# Mutating a minibinder against a DUF4157 domain-containing protein

The target, from a DUF4157 domain-containing protein of a Gemmatimonadales bacterium: MNSEQGFHRAAEICAAIGELPIEVDWSRVRLYRPGCGGGAGLARRLVLWLTRGRAIALGNHVFLPARCDGDLPAMAHEVTHCAQYQSWGAWRYFTRGAAAQIRDFTHRRLGVGRSPYAYHPAPDRRFDDYGMEQQAQIVEDALRGSAAARAIAATCRGRVR

The starting design, a minibinder of 63 residues: DHDDGEDILWNFVIAPTLLFIIYPILDRDPDANGPVLTIAEDVKALFKMQGKSEEEAEAFLNR

The binder's first helix lay along a hydrophobic target surface including Leu50, Leu58 and Phe94, with arginines near one end. A binder loop crossed the target strand carrying Arg30, and the second and third helices covered target Phe7, Ala10 and Trp26. All structures and binding outcomes here were computed, and none was measured in an assay. Each round mutated the best binder so far, called the template.

1. Bearing Asp7Glu/Leu19Trp, the binder was predicted to bind more strongly. In the first helix, position 7 traded a salt bridge with target Arg108 for one with Arg103 and left Phe105. Where Leu19 had touched only target Phe94, the larger tryptophan also reached Leu58 and Tyr93. Broader hydrophobic packing may have helped, but the mutations came together, so neither could take sole credit. Both entered the template.

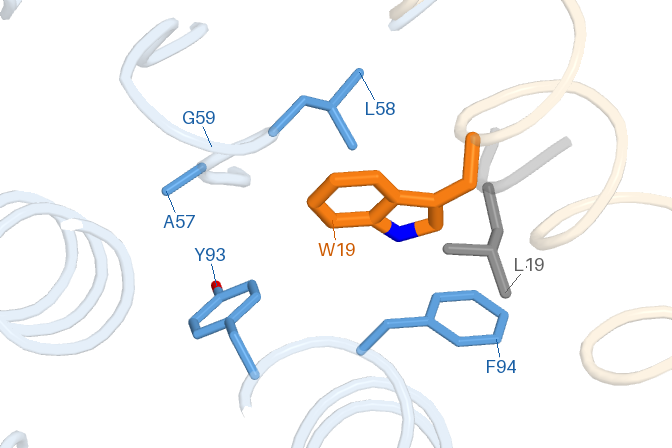
Leu19Trp, with the old side chain gray, the new one orange, and target residues including Leu58, Tyr93 and Phe94 blue. In every panel, a dashed line is a polar contact in that particular model; a bond that most other predictions lack is treated as absent in the text.

2. With Ile22Arg installed, the design was expected to be an inferior binder. The first-helix isoleucine had rested against target Leu46 and Val47, whereas arginine only grazed Tyr85 and Ala90. A charged group probably suited that greasy patch poorly, and the template stood.

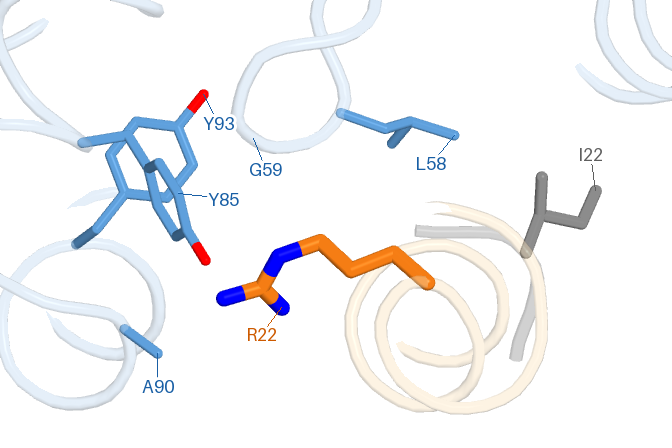
Ile22Arg near target Leu58, Tyr85 and Ala90, with the old binder overlaid on the new pose.

3. The Glu6Ile variant was modelled as less able to bind and was dropped. Isoleucine in the first helix packed against target Arg52, which glutamate had only brushed, but binder Trp10 lost target Arg54. Removing a negative charge near arginines may have outweighed the new packing.

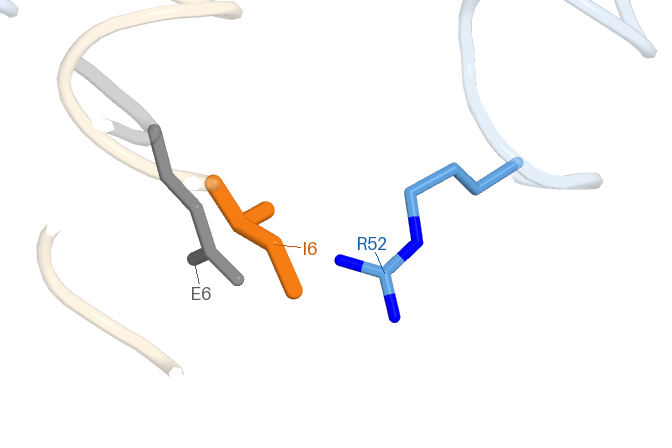
Glu6Ile beside target Arg52.

4. In predicted binding, Leu37Met put the binder on par with the template, which was retained. Both loop residues merely skimmed target Val29, Arg30 and Leu31, suggesting that exchanging one hydrophobic side chain for another mattered little at this margin.

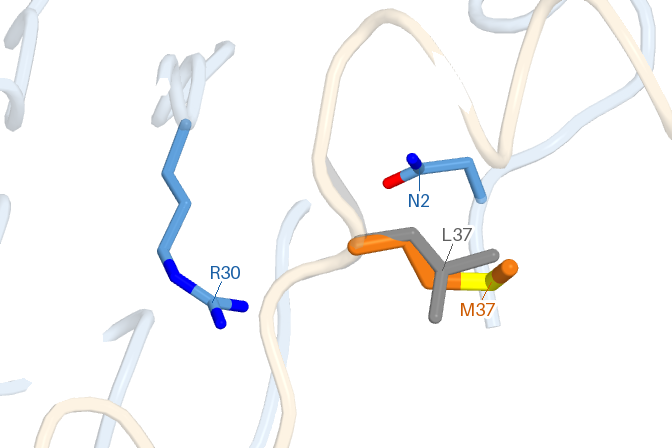
Leu37Met near target Asn2 and Arg30.

5. Carrying Thr38Glu, the binder was predicted to bind far less strongly. The loop threonine had nestled against target Ser27 and Arg30. The variant could not be placed reliably, so its contacts were unknown, but a nearby arginine was evidently no guarantee that an acid would fit. Threonine stayed.

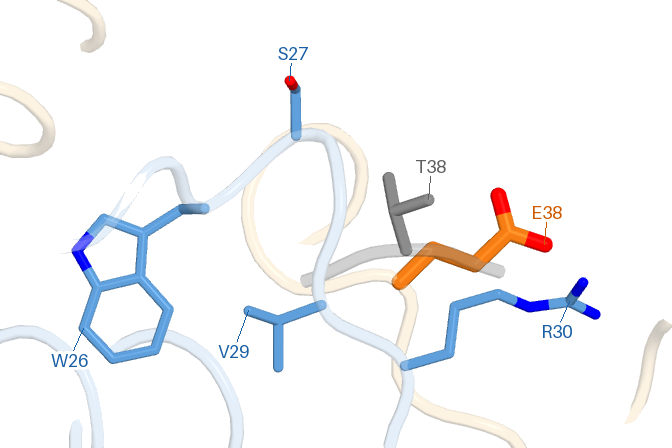
Thr38Glu with target Trp26, Ser27, Val29 and Arg30.

6. With Asp42Val in place, the design was computed to be a much poorer binder and was set aside. In the second helix, aspartate had hydrogen-bonded to target Asn2 and packed against Asn2, Phe7 and Ala10. Valine kept only Ala10, which binder Ile39 and Val43 both lost, so the disturbance appeared to spread along the helix.

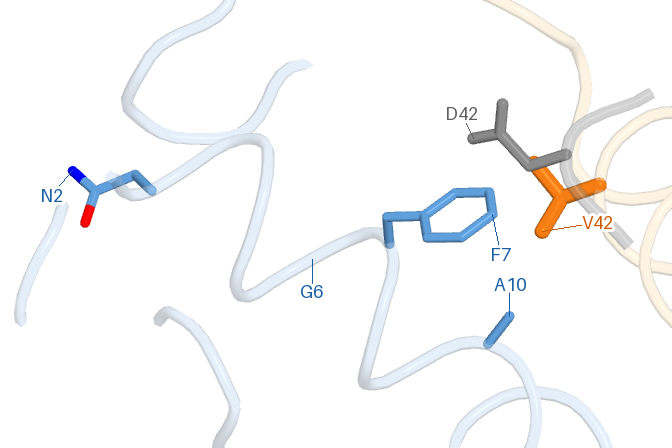
Asp42Val near target Asn2, Phe7 and Ala10.

7. Leu46Ala was predicted to leave the binder less able to bind. Leucine had reached from the second helix to target Phe7 and His8, while alanine made no lasting contact, presumably because a methyl group could not span the gap. Leucine was kept.

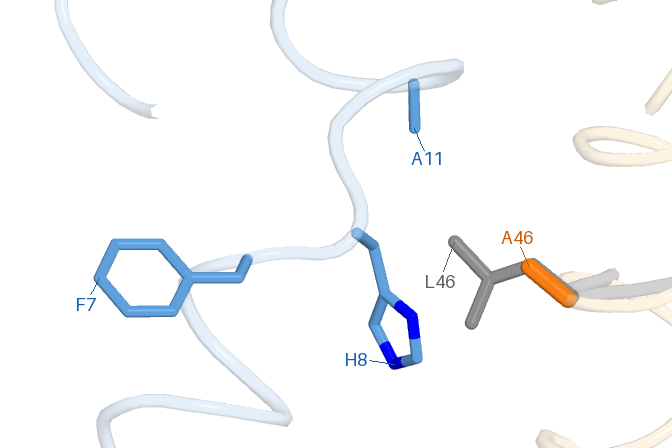
Leu46Ala facing target Phe7, His8 and Ala11.

8. For modelled binding, Trp19Lys made the binder inferior to the template. Lysine held on to target Phe94 but gave up Leu58 and Tyr93. This supported the value of a broad ring here, although it did not separate the two mutations of the first round. Tryptophan remained.

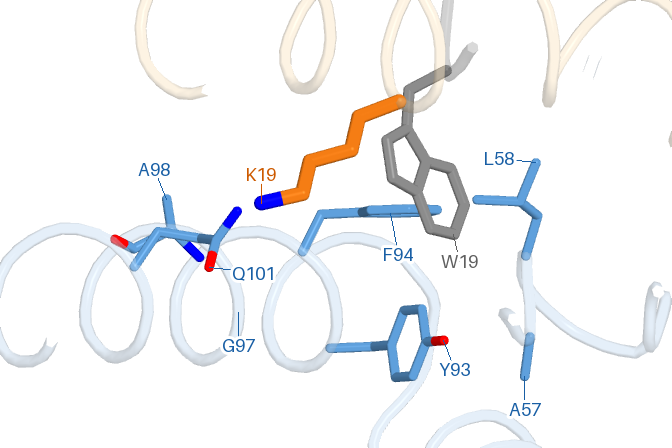
Trp19Lys among target Leu58, Tyr93 and Phe94.

9. Bearing Ile39Phe, the binder was expected to bind far less strongly and was discarded. At the start of the second helix, isoleucine had sat among target Ala10, Trp26, Val29 and Leu31, pairing its backbone with Val29. Phenylalanine kept all this, reached target Ile13 and Cys14, and added a backbone hydrogen bond to Trp26. These contacts did not explain the setback, though the ring may have crowded the pocket.

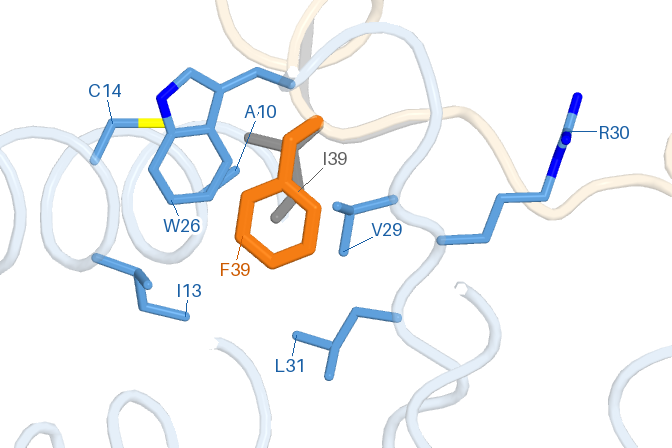
Ile39Phe among target Ala10, Ile13, Cys14, Trp26 and Val29.

10. With Ile39Glu installed, the design was predicted to be a far inferior binder. No dependable pose emerged to compare with the isoleucine's packing. Burying a carboxylate among nonpolar groups is usually costly and plausibly was here. The template was unchanged.

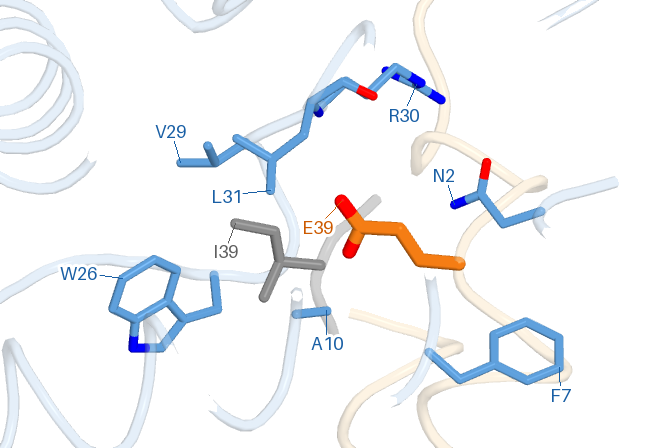
Ile39Glu near target Ala10, Trp26, Val29 and Leu31, with the variant superimposed on the earlier design's pose.

11. The Ile39Trp variant was computed to be much less able to bind, and its placement was uncertain. Together with the phenylalanine result, this suggested that the pocket beside target Trp26 selected for size and shape as well as hydrophobicity. Isoleucine stayed.

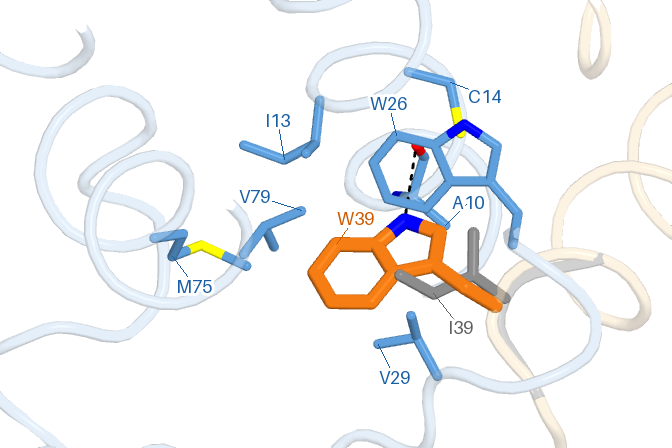
Ile39Trp with target Ala10, Trp26, Met75 and Val79.

12. In predicted binding, Asn33Phe made the binder superior to the template. The loop asparagine had hardly met target Ala40, whereas phenylalanine packed against Ala43 and formed a backbone-to-backbone hydrogen bond with Ala40. The ring may have settled the loop on this small nonpolar patch, bringing the main chains together. It was carried forward.

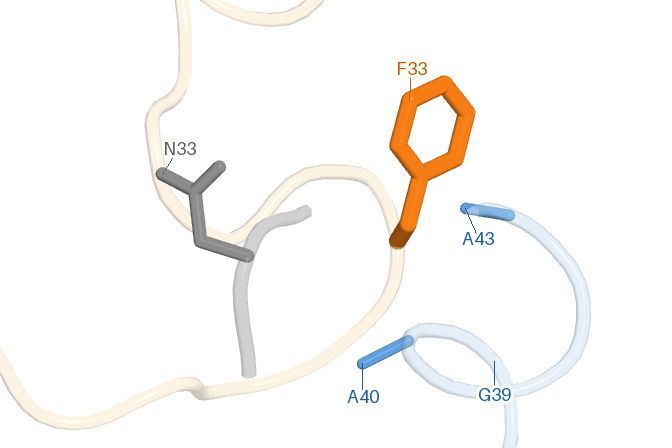
Asn33Phe beside target Gly39, Ala40 and Ala43, with the old binder overlaid on the new pose.

13. Carrying Pro24Leu, the binder was modelled as binding more strongly and became the template. Neither residue kept contact with the target. Proline lacks the amide hydrogen used in helical bonding, so leucine may have acted indirectly by regularizing the first helix. Contacts shifted along that helix: binder Ile8 gained target Phe105, and binder Trp10 gained target Trp49 and a hydrogen bond to the Leu50 backbone, while binder Ile14, Leu18 and Trp19 lost some packing.

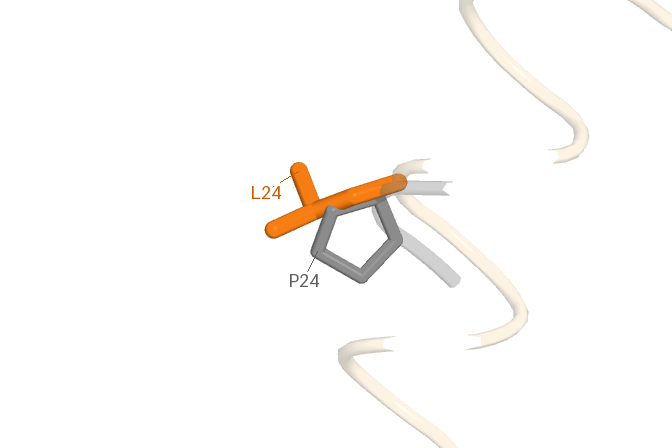
Pro24Leu, with no target residue close enough to be drawn.

14. With Asp4Asn in place, the design was expected to be an equivalent binder. Near the binder's amino terminus, a salt bridge to target Arg109 gave way to packing against Phe105 and Arg109. The charge seemed dispensable, but with nothing gained, aspartate was kept.

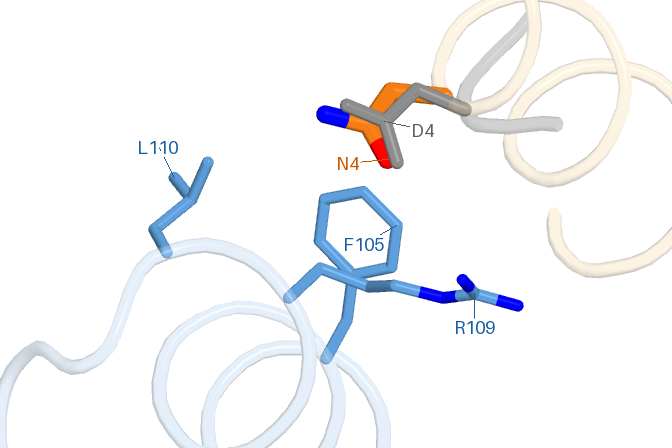
Asp4Asn near target Phe105, Arg109 and Leu110.

15. Arg63Gln was predicted to leave the binder about as able to bind. The terminal residue still lay against target Gly18, while its hydrogen bond moved from the backbone of target Ile22 to that of Cys14. The exchange was apparently even, and the template stood.

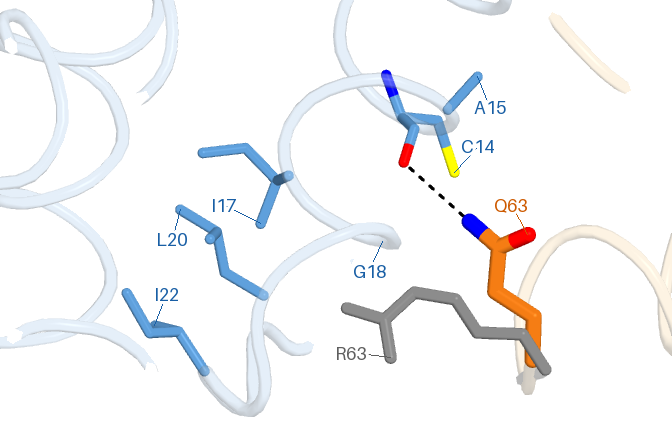
Arg63Gln beside target Cys14, Gly18 and Ile22.

16. In computed binding, Pro30Leu made the binder inferior to the template. Both loop residues leaned on target Arg30, but binder Leu26 lost target Phe63, and binder Asp27 lost its hydrogen bond to target Tyr85. Proline, whose rigidity may have positioned the end of the first helix, was retained.

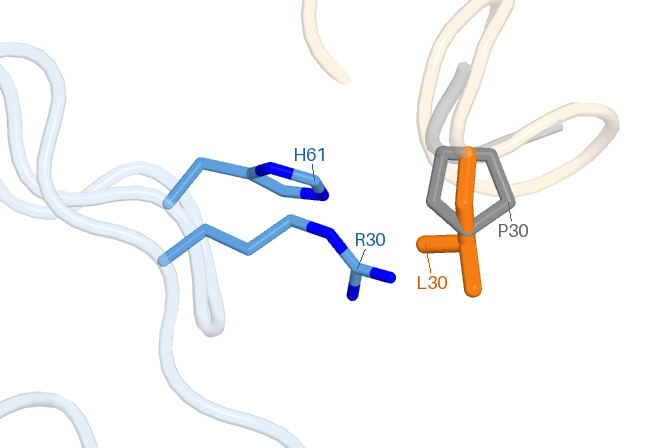
Pro30Leu near target Arg30 and His61.

17. Bearing Tyr23Trp, the binder was predicted to bind less strongly. This first-helix position still hydrogen-bonded to target Tyr85 and packed against Tyr85 and Phe94, but exchanged Leu58 for Ala90. Binder Trp19 also lost target Phe94, hinting that the bulkier ring displaced its neighbor. Tyrosine stayed.

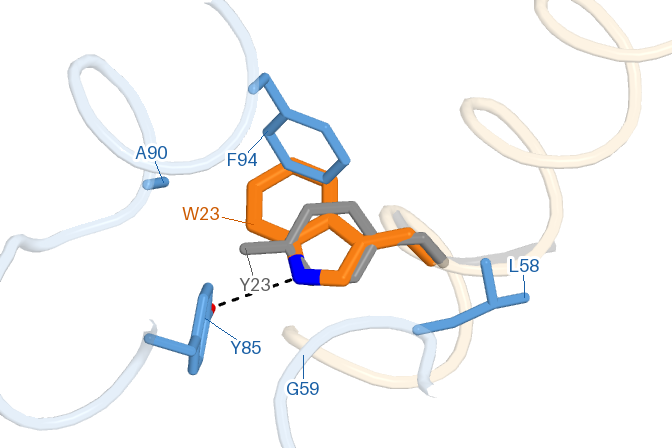
Tyr23Trp among target Leu58, Tyr85, Ala90 and Phe94.

18. With Leu18Thr installed, the design was modelled as an equivalent binder and was not adopted. Threonine preserved the first helix's contact with target Leu50, perhaps through its methyl group. Binder Leu26 again lost target Phe63, so that loss alone probably did not explain the Pro30Leu result.

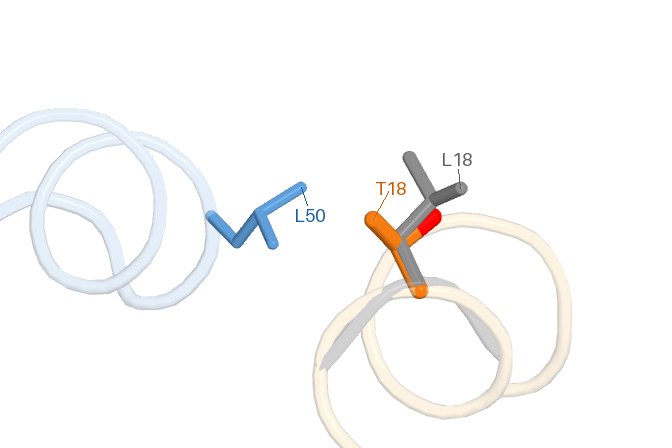
Leu18Thr beside target Leu50.

19. The Asp4Glu variant was expected to be about as able to bind as the template, which was kept. The longer acid gave up the salt bridge to target Arg109 and only brushed Phe105 and Arg109, again suggesting that this bridge contributed little.

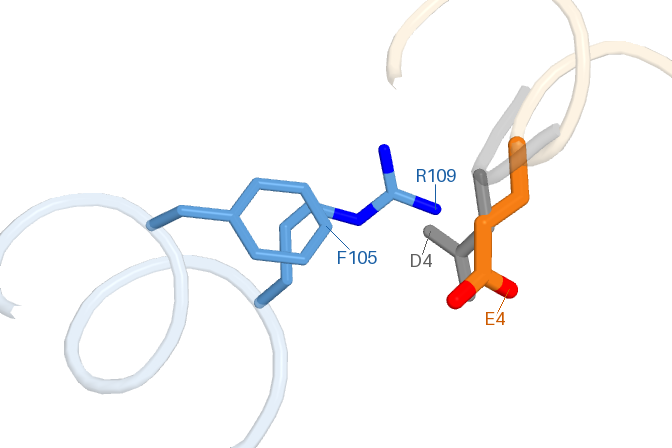
Asp4Glu near target Phe105 and Arg109.

The best design carried Asp7Glu/Leu19Trp/Pro24Leu/Asn33Phe and was predicted to bind far better than the start, with a confidently modelled interface. Its sequence was: DHDDGEEILWNFVIAPTLWFIIYLILDRDPDAFGPVLTIAEDVKALFKMQGKSEEEAEAFLNR

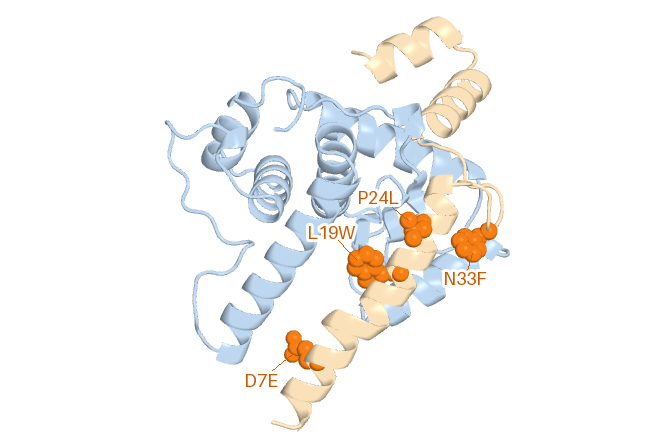
The whole final complex, with the target pale blue, the binder pale orange, and side chains that differ from the start as orange spheres.

The predictions favored a close fit where the binder's loop met its second helix: Thr38 against target Ser27 and Arg30, the branched aliphatic Ile39 beside target Trp26, and the polar Asp42 and hydrophobic Leu46 over target Phe7. The largest predicted losses came from aromatic rings at binder position 39, glutamate at 38 or 39, and valine at 42.

Along the first helix, they favored a broad ring at 19 over target Leu58 and Phe94, a hydrophobic residue at 22 against target Leu46 and Val47, and tyrosine at 23 bonded to target Tyr85. Leucine was preferred to proline at helical position 24, while the loop did better with proline at 30 and phenylalanine at 33. Binder positions 4, 18, 37 and 63 tolerated the mutations tried. The predictions argued against positive charge at 19 or 22, tryptophan at 23, alanine at 46, and trading the acid at 6 for isoleucine.